# Minibinder variants against an HNH domain-containing protein

The target is an HNH domain-containing protein from Corynebacterium.

Target sequence: MGRRKKMPVEVARVVGDRAAGRCEAMVFPVCTGGAEQLHHRKYRSRGGEHTVTNLVFICKACHDWAHAHPKESAEIGLSVHTWQEPGEVPVAYRGRPAVLDDAGGVTYSIMEG

Starting minibinder: MSRRLRRFLRRQARRLVRRAFRRLGRRGGRRNERRLLRYLARNPAFVLELIEPGDAPTIRPGADPEFAEAVRAFVELAHESKARILREMREALR

Computed backbone of the complex, before any changes:
Amino acid sequence: MGRRKKMPVEVARVVGDRAAGRCEAMVFPVCTGGAEQLHHRKYRSRGGEHTVTNLVFICKACHDWAHAHPKESAEIGLSVHTWQEPGEVPVAYRGRPAVLDDAGGVTYSIMEG
Amino acid sequence: MSRRLRRFLRRQARRLVRRAFRRLGRRGGRRNERRLLRYLARNPAFVLELIEPGDAPTIRPGADPEFAEAVRAFVELAHESKARILREMREALR
């Protein structure tokens, strides 16, 4: 049995600081507002890692929604396919498409607003 | 969040929704108005998220186009109303 990988404290801290206590998805009309659960965009079962680009800190309602709606989640980047790199796939980040980086930065798409 | 702030935000949410649906006229739907009002009654802090950092909600893919349009109108009005809402909030909480 291989070693279990734990969530690195530094990764959790960076994602927490980025979220600033607020849900990073804000899926309407599901969202309840608070940052409550760390969501892996590429699922752990599919090789997703504990990285700043693969994690979004979201409310339970958005998290449950994302798991229940895999196609819609992929369309807005809340889930990513096994062949994708999370840092390269835009996510609908509080209403705007954005690319996340490992330093906790958020770069918004100009073309989609 | 304090009880007083929560009541203020609920009031502002109702005003914004009603104005958004007046702008939409026939394109708005009574069901969609009730849906948005119900959501904001349970989540009044959402108004602050729209005006302080300037965020917008993520509209789920496949959403009814009329509902999506209504949400965009509401968000646009919230952004337009930022200065007024912040001023009224300071007065209401003094």

Every structure and every change in binding described here comes from prediction, not measurement.

1. For F46Y, D55E and V71L together, the predicted outcome is a loss of affinity. In the starting binder, Phe46 in helix 3 and Val71 in helix 4 both lean on target Phe28, with Phe46 also reaching target Met26, while loop residue Asp55 pairs with target Arg22. Larger side chains may crowd these contacts, but the mutant cannot be placed reliably and no single edit can be blamed. The start remains the running best.

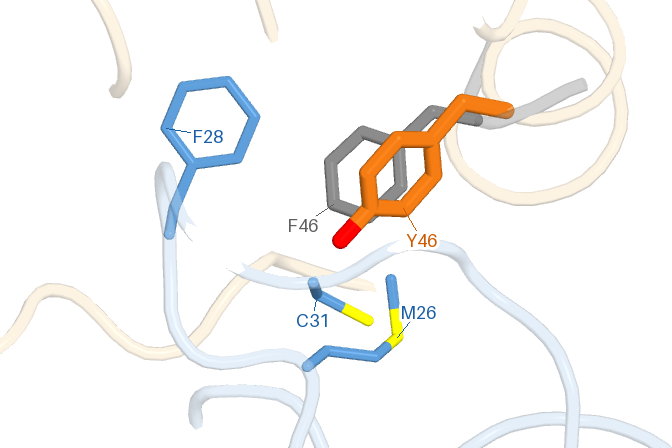
F46Y beside target Met26, Phe28 and Cys31, with the old side chain gray, the new one orange and target residues blue. Throughout, dashed lines are the polar contacts of just the one model drawn; the text follows the consensus of the predictions, so the two can differ.

2. The computed outcome of D55G is a loss of binding. Binder Asp55 forms a salt bridge with target Arg22 and rests against target Met26 and Arg94. Glycine removes the charge and loosens the backbone, either of which could explain why this mutant has no dependable pose. Asp55 stays.

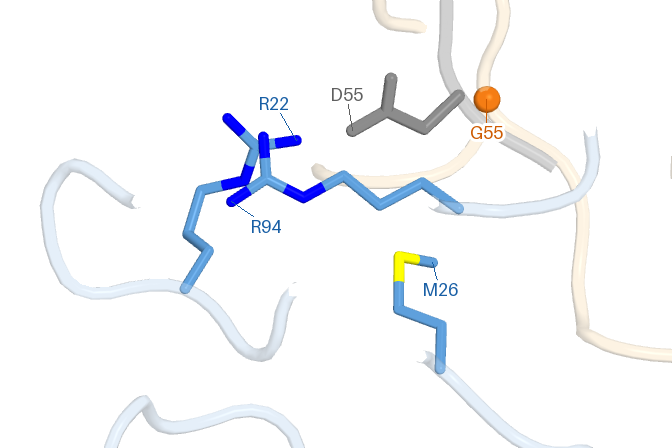
D55G laid onto the earlier design's pose, with target Arg22, Met26 and Arg94.

3. Combining R35V, R60Q and F67D is predicted to impair binding. Binder Arg35 in helix 2 only grazes target Pro29, but loop residue Arg60 lies on target Trp65 and pairs with target Glu72, and Phe67 in helix 4 covers target Phe28 and Pro29. The mutant's placement is uncertain; losing a salt bridge and bringing a carboxylate to a nonpolar patch are both plausible costs. It is set aside.

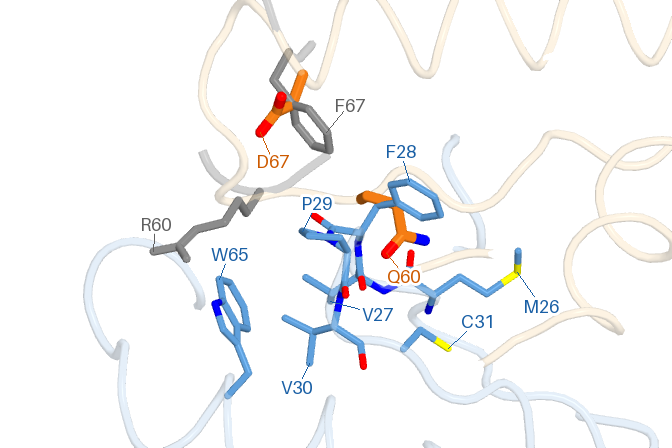
R60Q and F67D laid onto the earlier design's pose, with target Met26 through Cys31 and Trp65.

4. With E49S, the binder is expected to be far tighter than the running best. Glu49 in helix 3 sits against target Arg22, whereas serine only brushes that arginine and target Met26. The contacts do not explain so large a gain, though a small side chain may relieve crowding where binder Asp55 meets the same arginine. E49S is carried forward.

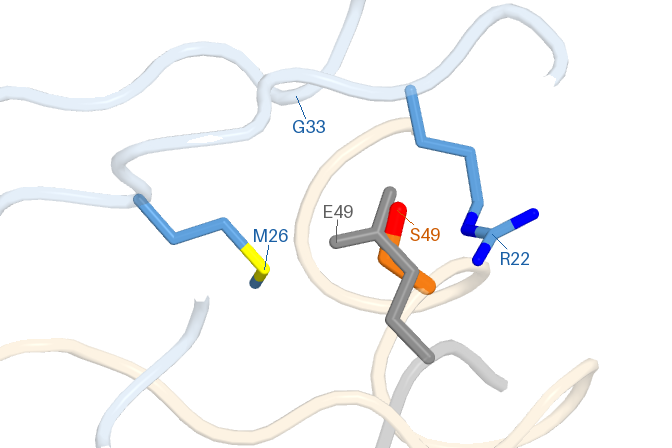
E49S with target Arg22, Met26 and Gly33.

5. The L50V mutant shows far poorer predicted binding. Either side chain at this helix 3 position makes only glancing contact with target Met26. The changes appear in the following binder loop: Pro53 leaves target Arg22 and Asp55 comes off target Met26 and Arg94, although Gly54 gains a backbone hydrogen bond to target Arg96. Leucine may help position that loop, and it is retained.

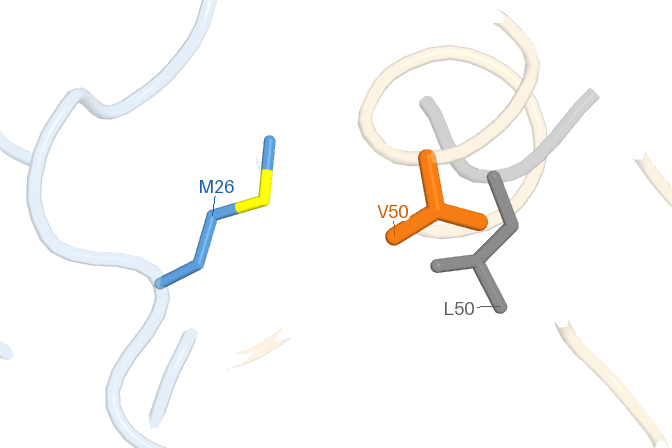
L50V next to target Met26.

6. The mutant with R35V, A56R and E76R is a keeper, modelled to bind better. Binder Ala56 makes a backbone hydrogen bond to target Gly95; Arg56 keeps it, adds another to target Arg94, and lies along target Arg96 despite the like charge. Positions 35 and 76, in helices 2 and 4, make no lasting contact in this mutant. Elsewhere, binder Phe46 leaves target Met26 and Cys31, and Asp55 loses a salt bridge to target Arg94. Arg56 is the natural suspect for the gain, but nothing isolates it, and all three edits go forward.

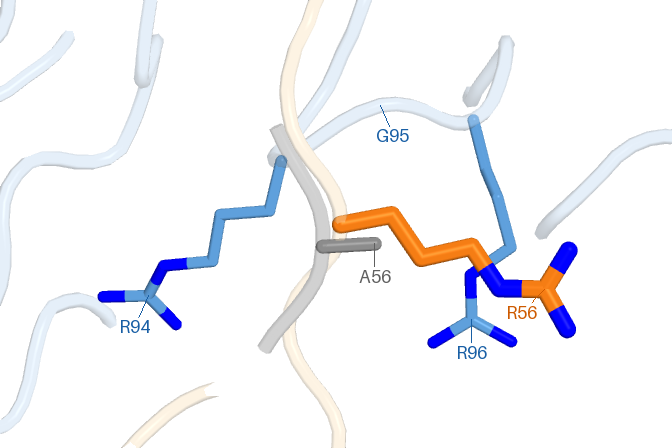
A56R with target Arg94, Gly95 and Arg96.

7. For R56K, T58I and F67R, the prediction is a large loss of affinity, with no trustworthy pose. Binder loop residue Thr58 normally hydrogen-bonds to the backbone of target Ala25 and Gly95, and isoleucine has no hydroxyl to offer. The other edits replace the arginine lying on target Arg96 and put a charge where Phe67 meets target Pro29. Any of these could contribute, and none is kept.

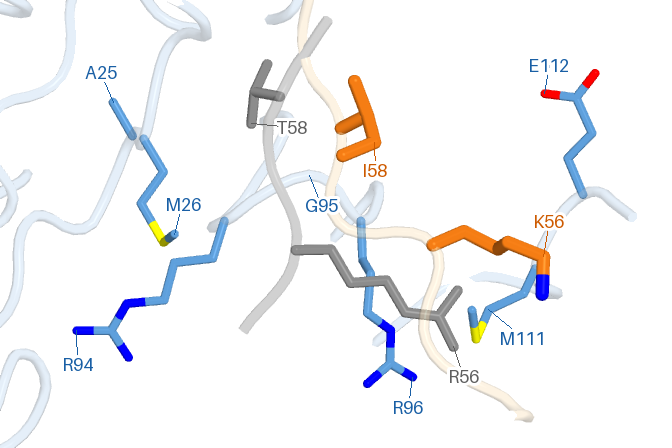
T58I and R56K near target Ala25, Met26 and Arg94 through Arg96.

8. The expected outcome of D55E, T58P and R60H is a severe loss of binding. In the running best, the Thr58 main chain pairs with that of target Met26 and Phe28. Proline lacks both the amide hydrogen and the hydroxyl, so it probably disrupts this region. The accompanying edits alter the binder's partners for target Arg22 and Glu72, however, and no reliable complex emerges to show what gives way. The mutant is discarded.

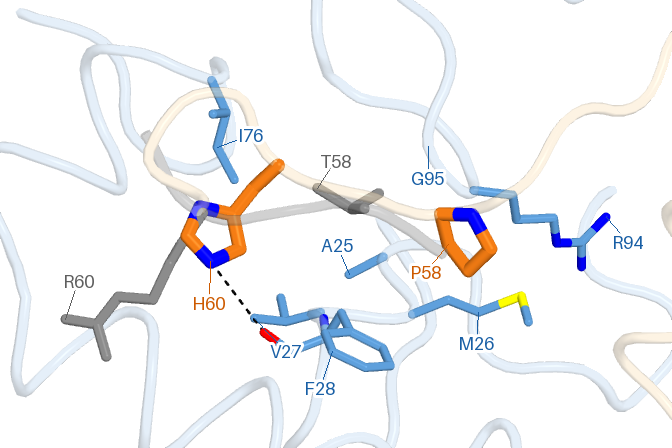
T58P and R60H near target Ala25 through Phe28, Ile76, Arg94 and Gly95.

9. R56P is a probable impairment to computed binding. Binder Pro56 touches target Gly95 but gives up arginine's backbone hydrogen bonds to target Arg94 and Gly95, along with its packing against Arg96. The rigid ring, unable to donate a hydrogen bond, presumably suits this loop poorly. Added nonpolar contacts from binder Phe46 and Phe67 do not compensate, so Arg56 stays.

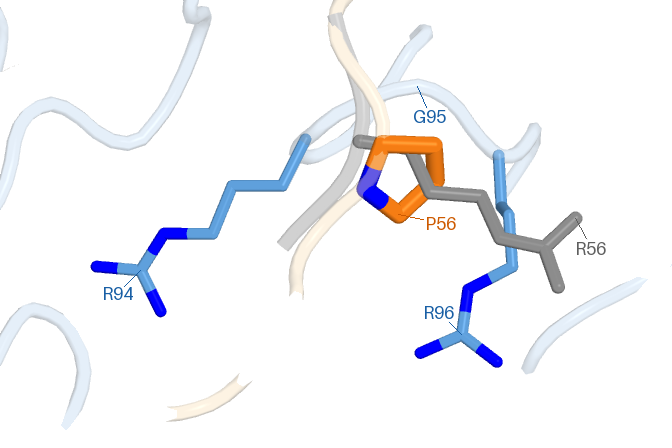
R56P with target Arg94, Gly95 and Arg96.

10. With R60H alone, the binder is predicted to be looser than the running best. Histidine still rests on target Trp65 but loses arginine's salt bridge to target Glu72 and hydrogen bond to target His69. Binder Pro61 and Gly62 also let go of that glutamate, and Val71 leaves target Phe28. Arginine's reach and charge seem to matter beyond simple packing, and it is kept.

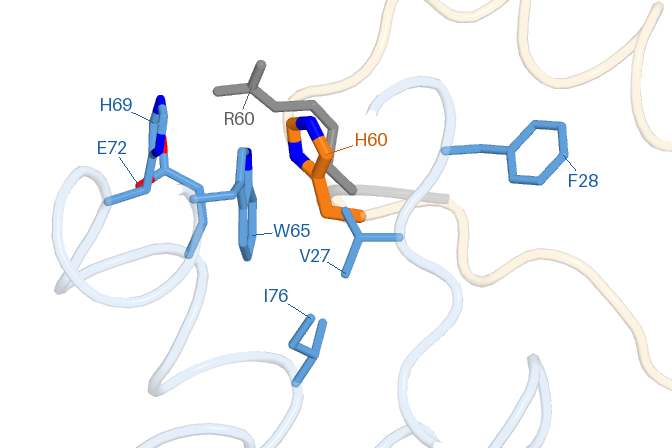
R60H among target residues including Trp65, His69 and Glu72.

11. The mutant with T58L, P61H and G62N shows much poorer modelled binding and is dropped. All three positions lie in one binder loop, where Thr58 bonds to the target backbone, Pro61 nestles against Glu72, Glu75 and Ile76 of a target helix, and the Gly62 backbone bonds to that same Glu72. With no credible pose to inspect, I can only infer that losing the hydroxyl and changing the loop's preferred shape spoil the fit.

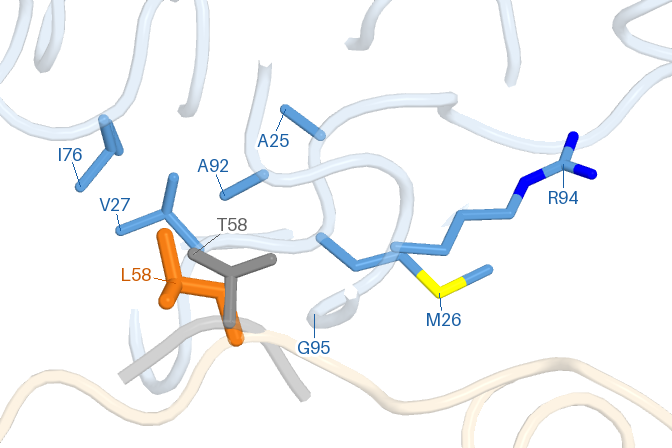
T58L among target residues including Ala25, Met26, Ala92 and Gly95.

12. The Y39E mutant is one to drop, as it is computed to bind worse. Binder Tyr39 in helix 2 covers target Phe28 and Pro29 and hydrogen-bonds to the backbone of target Cys31; glutamate keeps only the proline contact. Binder Asn43 picks up bonds to the target backbone, but Arg56 and Gly62 lose their backbone hydrogen bonds across the interface. A ring with a polar tip appears to suit this site better than a carboxylate.

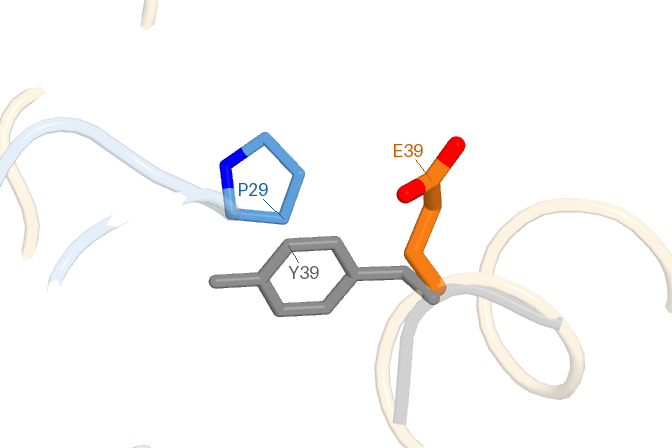
Y39E beside target Pro29, with the old binder laid onto the new pose.

13. For F46H, T58P and R60Y, the predicted result is a steep fall in affinity. The edits make the binder ring against target Phe28 more polar, remove the hydrogen-bond donors of Thr58, and take away the positive partner of target Glu72. Each is a plausible liability, but the mutant docks too uncertainly to say more. The running best is unchanged.

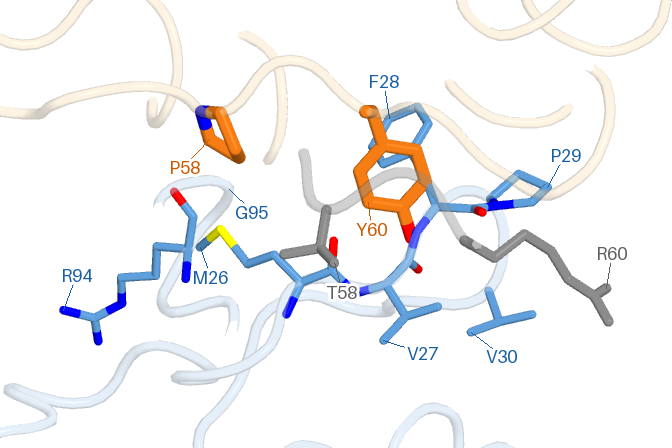
T58P and R60Y laid onto the earlier design's pose, with target Met26 through Val30, Arg94 and Gly95.

14. The modelled outcome of L36F, R56L and R60N is a large loss of binding. Binder Leu36 in helix 2 touches target Phe28, while the two arginines engage target Arg96 and Glu72, respectively. The new contacts cannot be assigned with confidence. A short, neutral residue at 60 would fit the loss seen with histidine, though the other edits may add to it. None goes forward.

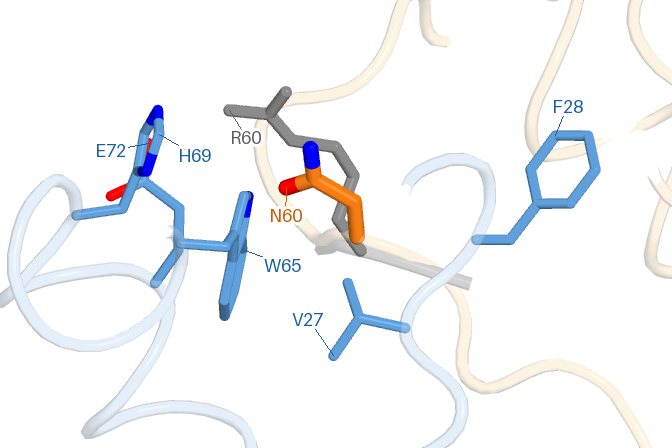
R60N with target Val27, Phe28, Trp65, His69 and Glu72.

15. D55E by itself is predicted to improve binding and joins the running best. Glutamate preserves the salt bridge to target Arg22 but sheds aspartate's packing against target Met26 and Arg94. Binder Tyr39 now reaches target Val30, and Phe46 reaches target Cys31 and Thr32, while Pro53 loses its contact and Arg56 its backbone hydrogen bonds. The longer acid may let the helices settle differently. Its appearance in mutants 1 and 8 shows how a combination can obscure an edit's worth.

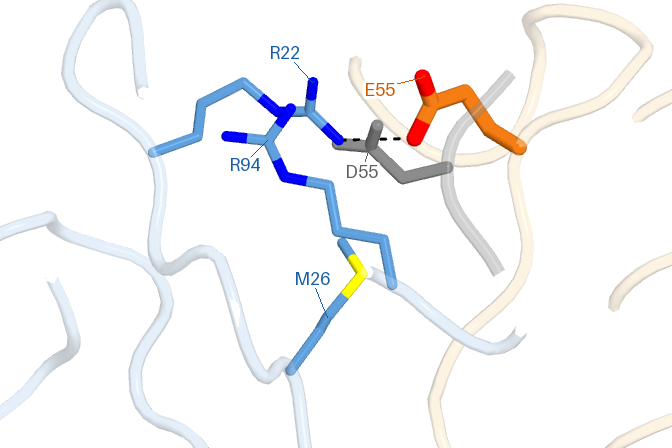
D55E with target Arg22, Met26 and Arg94.

16. With R56P, now next to Glu55, the binder is expected to be far looser than the running best. Binder Arg56 here lies against target Gly95 and Arg96 without its earlier backbone hydrogen bonds, yet the proline mutant finds no convincing pose. Those bonds are therefore unlikely to be the whole story; backbone restriction or lost packing may also count. Arg56 is retained.

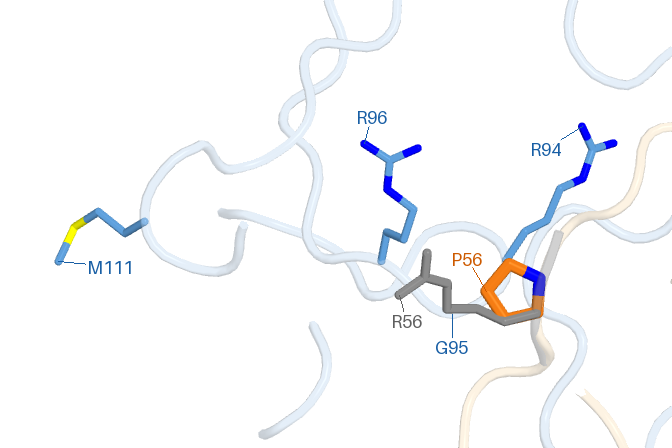
R56P with target Arg94, Gly95, Arg96 and Met111.

17. The A63L mutant shows better predicted binding and is kept. Binder loop residue Ala63 has no persistent contact, whereas leucine reaches target Phe28, probably burying more of the ring. Binder Leu36 also meets that ring, and Asn43 and Ala45 meet target Thr32 and Gly33, respectively. In exchange, binder Phe46 leaves target Phe28 and Thr32, and Tyr39 leaves target Val30.

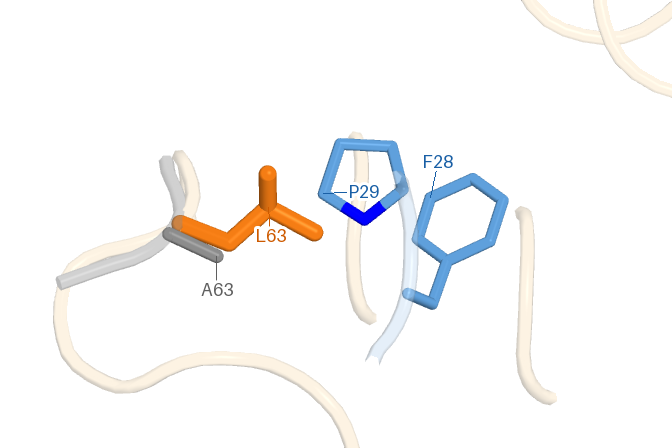
A63L with target Phe28 and Pro29.

The best design overall carries R35V, E49S, D55E, A56R, A63L and E76R. It has a confidently modelled interface and is predicted to bind far better than the start.

Final sequence: MSRRLRRFLRRQARRLVRRAFRRLGRRGGRRNERVLLRYLARNPAFVLSLIEPGERPTIRPGLDPEFAEAVRAFVRLAHESKARILREMREALR

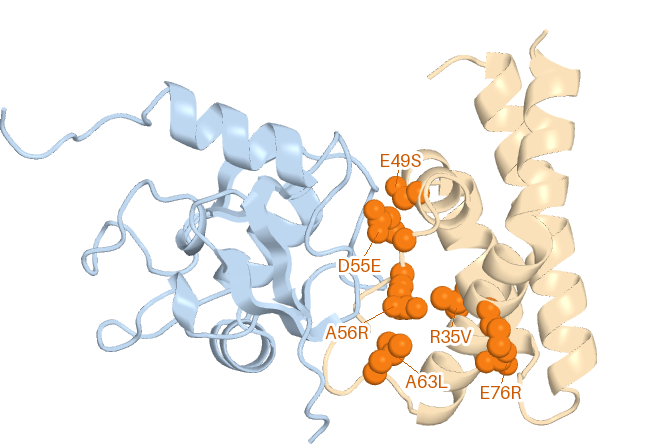
The final complex, with the target pale blue, the binder pale orange and side chains that differ from the start as orange spheres.

The predictions favor a binder that surrounds target Phe28 with nonpolar side chains, here Leu36, Tyr39, Ile59, Leu63, Phe67 and Val71, with the tyrosine also bonding to the backbone of target Cys31. They also favor a loop that pairs with the target's main chain, centred on binder Thr58, although that threonine is only ever replaced alongside other edits.

On either side of it, the models prefer complementary charges: an acid at binder position 55 for target Arg22, with glutamate ahead of aspartate, and arginine at 60 for target Glu72 and Trp65. In the final model, binder Glu55 also pairs with target Arg94, and Arg56 is tolerated beside target Arg96. Helix 3 does best with a small serine at 49 and leucine at 50, even though that leucine hardly meets the target.

The single edits argue against glycine at 55, proline at 56, histidine at 60, glutamate at 39 and valine at 50. Replacing Thr58 or putting a charge at 67 also looks unfavorable for predicted binding, on the weaker evidence of combined edits.